Client: My target is the large ribosomal subunit protein bL17, with this sequence: MHRHGYKGRKFGRERDQRRALLKGLATSLVIHGKIETTLPKAKETLRYTEKLITKAKKGDLHNRRQVMAKLGNIDAANKLVDVIAPQLSKRNSGHLRVERTRIRQGDAAEMATIEFVDEIKHESEDK

The starting design is a 64-residue minibinder: PSLEERLIALLESMETEADKLAAYLAFMDRAEREIPPTEAGEARLQRLYNAFQRHMKEWQAENQ

Structure prediction before any mutation:
């Protein structure tokens, strides 16, 4: 296989696909509070989402926009900032944990859950 | 037209949630640079955010 023309497009597309995956996983985590994925992806999602939690805890419009951009989902961003982050005020970090669950059949992938360490009320009580 | 009216017109010109979100983010980046960091300026930014949220809520209800 020649390298001509593939370098920029393939590299850029793979990075874009990875970002889209992380956005989706972080969004699902925020909406559902707990997700299962492969161990490497769970660790990446933890780091990605911890940064978003830090921004969400600041709560101003500037940081909310950054959360919106990083999640690509308006409802998830607003939930993180308005509902979840206020419940995390006692922590400076370590808001999420990753726990290995099982080895997936077929490809022997290590699976893990990622979830909020603290019990989070996910329903909006403010109408 | 007011900034709020300009934002809503921009959002109405977009077809998808992704395009509307991208347009809002770009609009607000510009507005934040141009609007003074005063109490009045923050109130203007808040009104733009509220208008965006109202638009998206209504649009989502109509398209679901």
């Amino acid at each position: 296989m020649h390298r001509h023309g593939y370098k920029g497009r393939k590299f850029g597309r793979e990075r874009d696909q990875r970002r889209a995956l992380l956005k989706g996983l972080a969004t699902s985590l925020v909406i559902h509070g707990k997700i299962e994925t492969t161990l490497p992806k769970a660790k990446e999602t933890l780091r990605y989402t911890e940064k978003l939690i830090t921004k969400a805890k600041k709560g101003d419009l500037h940081n909310r926009r950054q959360v919106m951009a990083k999640l690509g989902n308006i409802d998830a961003a607003n939930k993180l900032v308005d509902v979840i982050a206020p419940q995390l005020s006692k922590r400076n970090s370590g808001h999420l944990r990753v726990e290995r669950t099982r080895i997936r059949q077929g490809d022997a992938a290590e699976m893990a859950t990622i979830e909020f360490v603290d019990e989070i009320k996910h329903e909006s009580e403010d109408k | 037209p007011s900034l709020e009216e300009r934002l809503i017109a921009l959002l109405e010109s977009m077809e998808t949630e992704a395009d509307k979100l991208a347009a809002y983010l770009a609009f607000m980046d510009r507005a934040e640079r141009e609007i003074p960091p005063t109490e009045a300026g923050e109130a203007r930014l808040q009104r733009l955010y509220n208008a965006f949220q109202r638009h998206m809520k209504e649009w989502q209800a109509e398209n679901q």

Where do they meet?

Consultant: On a mostly helical patch of the target, running from L61 to N78. Every structure and binding effect we discuss is a computer prediction, with no measurement behind it.

On the binder's second helix, E17 lies against target I74, and L21 against target M68, G72 and I74. Binder Y24, L25 and M28 gather around target R65, with L25 also reaching A69, while binder D29 and E32 form salt bridges to that arginine. On the third helix, Y49 rests on target L61 and R64, hydrogen bonding to the latter. Binder F52 covers target M68 and I74, binder M56 also meets I74, and binder Q53 hydrogen bonds to target N78.

Each trial is compared with the reference, meaning the best design so far.

Client: The first trial is L to N at position 25. How does it fare?

Consultant: It scores far below the reference. Leucine lays a nonpolar surface against target A69 and R65, whereas with asparagine the model finds no reliable placement for the binder. A shorter, polar side chain probably covers that patch poorly.

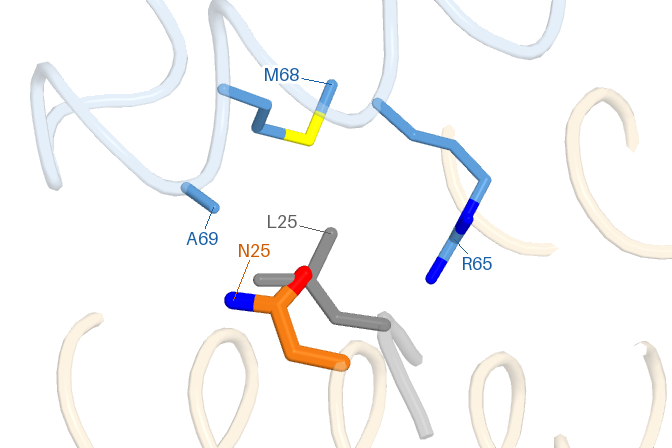
L to N at position 25, with the old side chain in gray, the new one in orange, and target R65, M68 and A69 in blue. Each close-up shows one of several predicted models, with close polar atoms joined by dashes; the discussion ignores those that don't recur across predictions.

Client: What about F to Q at position 52, on the third helix?

Consultant: That is predicted to be strongly deleterious. The phenylalanine ring sits on target M68 and I74, both hydrophobic, and the glutamine variant has no dependable bound structure. I infer that a flexible amide is a poor substitute for a broad, oily ring.

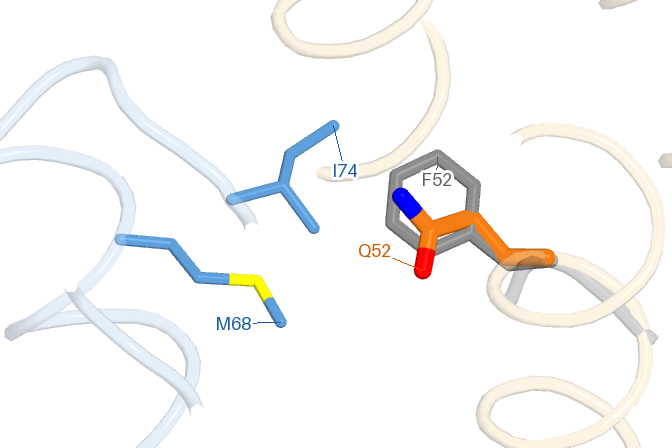
F to Q at position 52, overlaid on the reference pose beside target M68 and I74.

Client: And L to Q at position 25?

Consultant: By the model, the variant is much less likely to bind. Leucine's fit against target R65 and A69 gives way to an uncertain arrangement. Glutamine is longer than asparagine, so lack of reach alone seems unlikely to explain both results. Polarity is what they share.

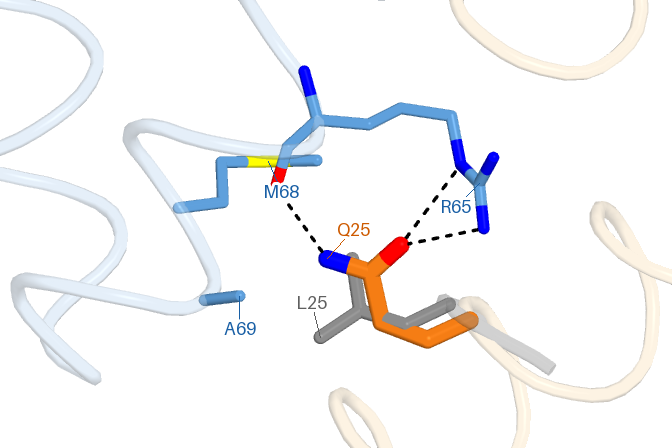
L to Q at position 25, with target R65, M68 and A69.

Client: What does L to E at position 25 do?

Consultant: It is predicted to destabilize the complex severely. Glutamate could in principle pair with target R65, but no convincing complex emerges to show that. Leucine's place against R65 and A69 probably calls for hydrocarbon, since a charge is costly to pull out of water.

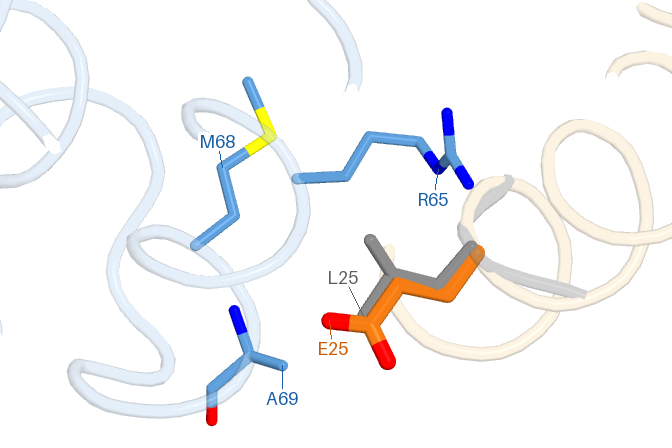
L to E at position 25, superimposed on the reference pose with target R65, M68 and A69.

Client: How about E to I at position 17, on the second helix?

Consultant: This one scores far below the reference. The glutamate touches target I74, so isoleucine might look like a natural partner, yet the binder's position becomes unclear. The contacts don't explain why.

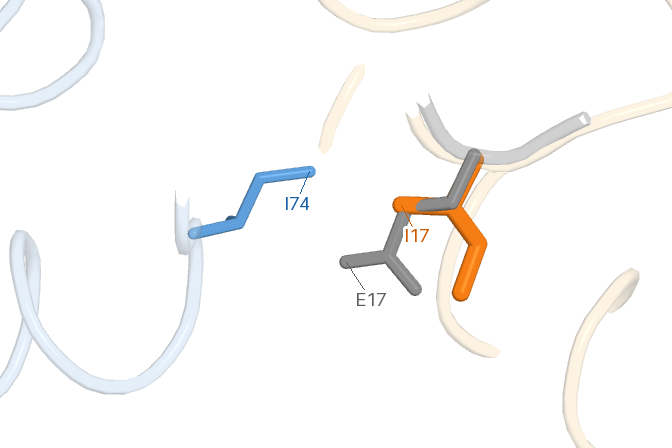
E to I at position 17, next to target I74.

Client: On the third helix, what happens with L to Y at position 45?

Consultant: The mutation is predicted to be highly damaging. Leucine only grazes target L61, and with tyrosine the model cannot settle on a docking. The large ring and its hydroxyl may not fit the available space.

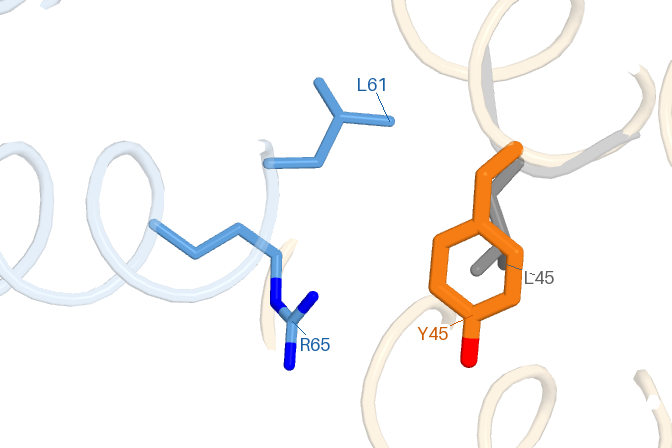
L to Y at position 45, laid over the reference pose near target L61 and R65.

Client: And E to K at position 17?

Consultant: Binding becomes far less likely, by the model. Glutamate's contact with target I74 is again replaced by an unresolved complex. Isoleucine and lysine both remove a negative charge, which might matter near this arginine-rich site, but E17 shows no salt bridge to the target to support that idea.

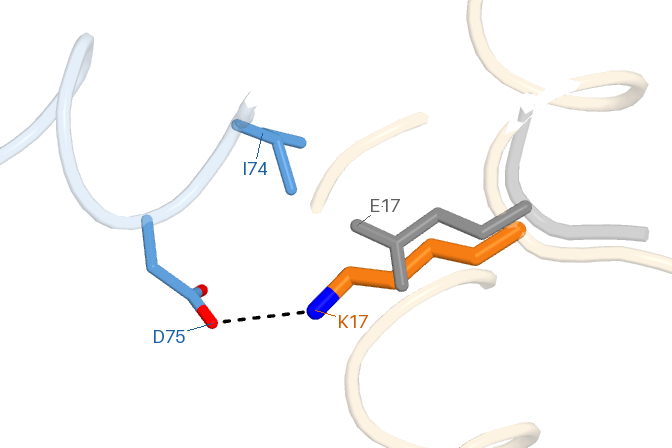
E to K at position 17, with target I74 and D75.

Client: What about L to I at position 45?

Consultant: It scores above the reference and is carried forward. Where leucine only brushes target L61, isoleucine packs against it, and binder Q46 now meets L61 too. Isoleucine has leucine's size and nonpolar character but branches closer to the backbone. That shape plausibly fills the gap without the bulk of tyrosine.

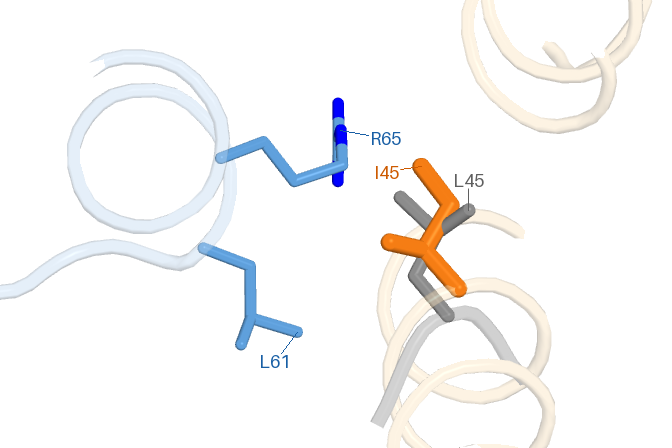
L to I at position 45, beside target L61 and R65.

Client: With I45 in place, how does L to Q at position 25 do?

Consultant: It is again predicted to be strongly deleterious. Leucine still lies on target R65 and A69 in the new reference, and glutamine still leaves no trustworthy pose. The added packing at target L61 apparently cannot compensate.

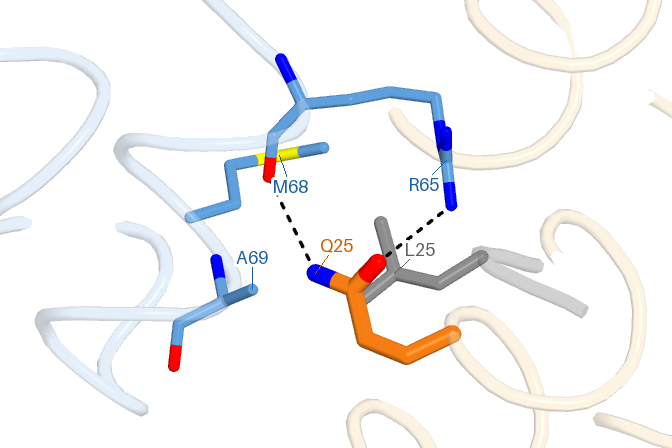
L to Q at position 25 in the I45 design, with target R65, M68 and A69.

Client: Next is Q to M at position 53, on the third helix.

Consultant: That is predicted to be beneficial, so M53 joins I45 in the reference. In the I45 design, Q53 only skims target I74 and N78, without the hydrogen bond it has at the start. Methionine settles against I74. The likely gain comes from exchanging an underused polar group for hydrophobic contact.

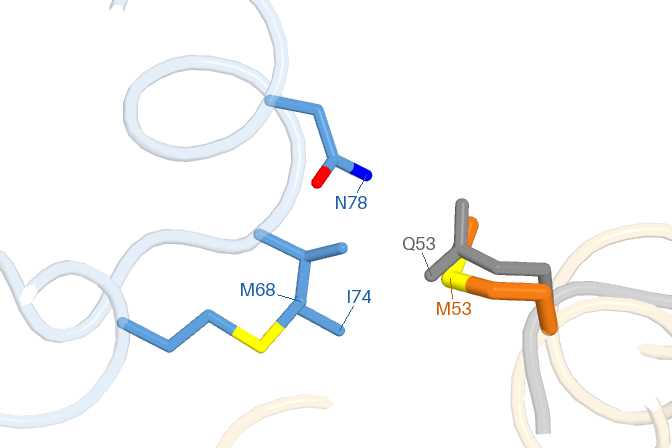
Q to M at position 53, among target M68, I74 and N78.

Client: One turn back along that helix, what about Y to H at position 49?

Consultant: It scores below the reference, so tyrosine stays. Tyrosine spans target L61 and R64, while histidine keeps only L61. Binder E32 gains a hydrogen bond to target H62, but that seems insufficient to offset the smaller ring's loss of R64.

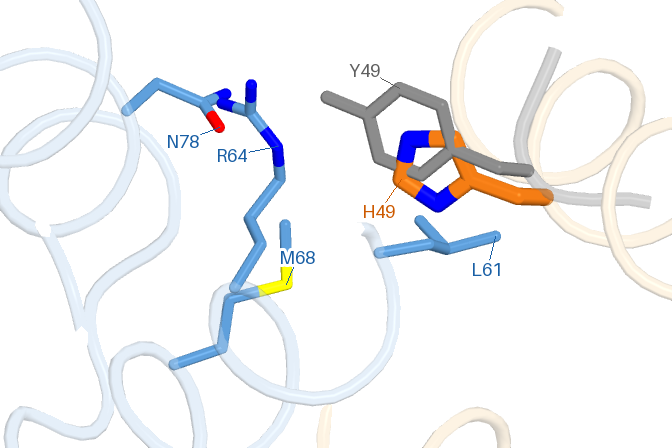
Y to H at position 49, with target L61, R64, M68 and N78.

Client: And M to T at position 56?

Consultant: The prediction is neutral, and the reference keeps methionine. Either side chain rests on target I74, threonine perhaps through its methyl group. Elsewhere, binder L25 and F52 pick up contact with target M68, while binder E17 comes close to the like-charged target D75. Those effects may roughly cancel.

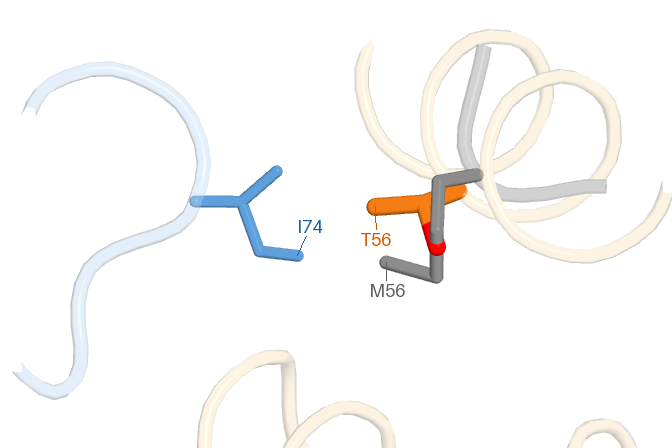
M to T at position 56, beside target I74.

Client: Back on the second helix, what does M to E at position 28 do?

Consultant: It is predicted to destabilize the complex greatly. Methionine lies along target R65, and the glutamate variant cannot be placed with confidence. Arginine has a hydrocarbon stem as well as a charged tip, and this position probably serves to give it nonpolar cover.

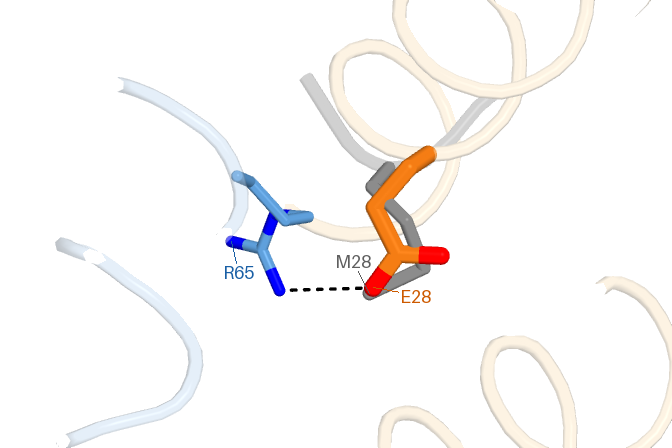
M to E at position 28, with target R65.

Client: How does M to V at position 28 compare?

Consultant: It is predicted to be tolerated, about level with the reference, and is not adopted. Valine preserves the packing on target R65, although binder Q46 loses touch with target L61. Together with the glutamate result, this suggests that nonpolar character matters more here than length.

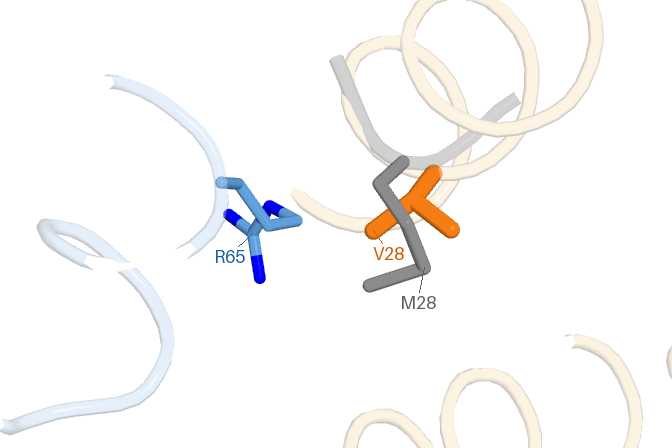
M to V at position 28, next to target R65.

Client: What about Y to E at position 24?

Consultant: That variant scores far below the reference. Like tyrosine, glutamate lies against target R65, and it adds a salt bridge. Binder E17 and L21 also gain contact with target N73, and E17 hydrogen bonds to the backbone of target I74. However, binder F52 comes off I74. Losing that contact and the tyrosine ring may outweigh the additions, so a new salt bridge is no guarantee of better predicted binding.

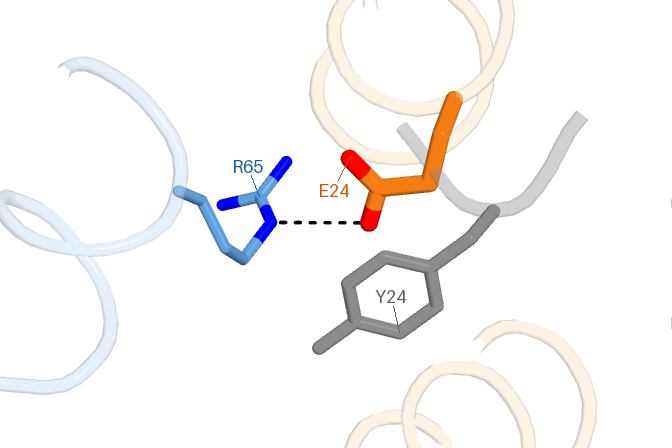
Y to E at position 24, with target R65.

Client: And Q to R at position 60, toward the end of the third helix?

Consultant: It is predicted to stabilize the complex, and R60 enters the reference. Glutamine hardly reaches target D75, whereas the longer, positive arginine forms a salt bridge with it. Binder L25 also gains contact with target M68. This charge pair probably helps because it comes without sacrificing a hydrophobic side chain.

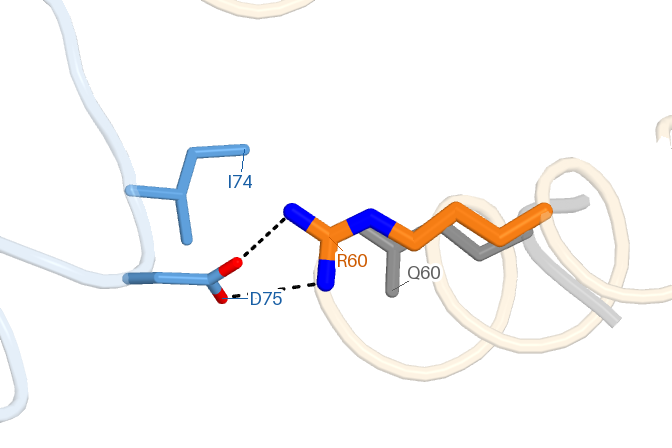
Q to R at position 60, near target I74 and D75.

Client: What does N to D at position 50 do?

Consultant: It is predicted to be neutral, and asparagine stays. Neither residue at this third-helix position makes lasting contact with the target, which is presumably why the added charge matters little.

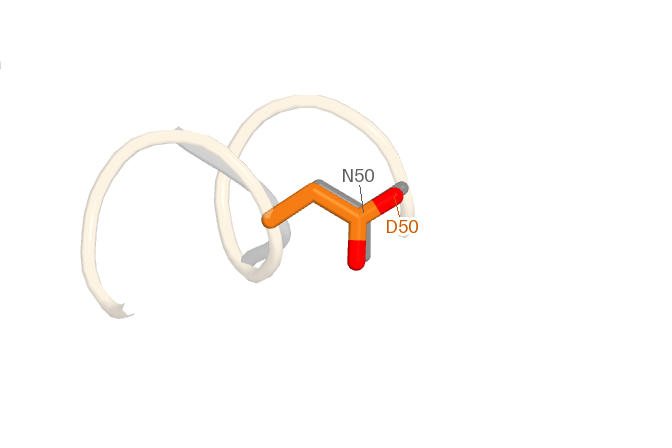
N to D at position 50, with no target residue near enough to be drawn.

Client: Which design comes out best overall?

Consultant: The one combining L to I at position 45, Q to M at position 53 and Q to R at position 60. It scores far above the starting design, and its interface is predicted with confidence.

Its sequence is: PSLEERLIALLESMETEADKLAAYLAFMDRAEREIPPTEAGEARIQRLYNAFMRHMKEWRAENQ

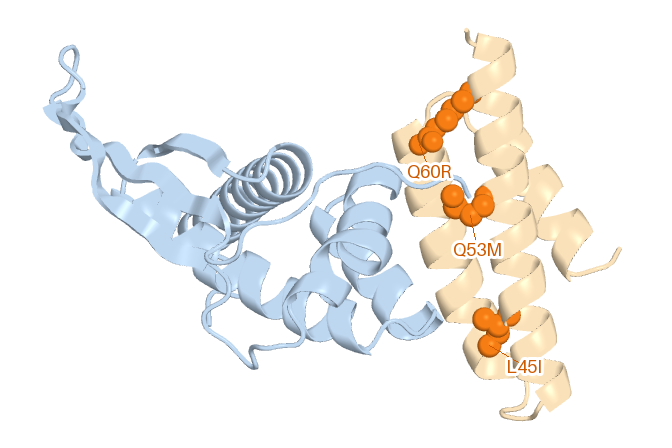
The whole final complex, with the target in pale blue, the binder in pale orange, and the side chains that differ from the start as orange spheres.

Client: So what does this target want from a binder?

Consultant: The predictions favor broad nonpolar packing, supported by well-placed charges. Around target R65, they favor tyrosine at binder position 24, leucine at 25 and a nonpolar residue such as methionine or valine at 28, leaving the salt bridge to E32. Target I74 is covered by binder L21, F52, M53 and M56, with threonine tolerated at 56. Target L61 suits isoleucine at 45, alongside binder Q46 and a tyrosine at 49 that also reaches target R64. Arginine at 60 complements target D75.

They disfavor amides or glutamate at 25, glutamine at 52, tyrosine at 45, histidine at 49, and isoleucine or lysine in place of E17. They also argue strongly against trading the packing around target R65 for negative charge, since glutamate is predicted to be highly damaging at 24, 25 and 28 alike.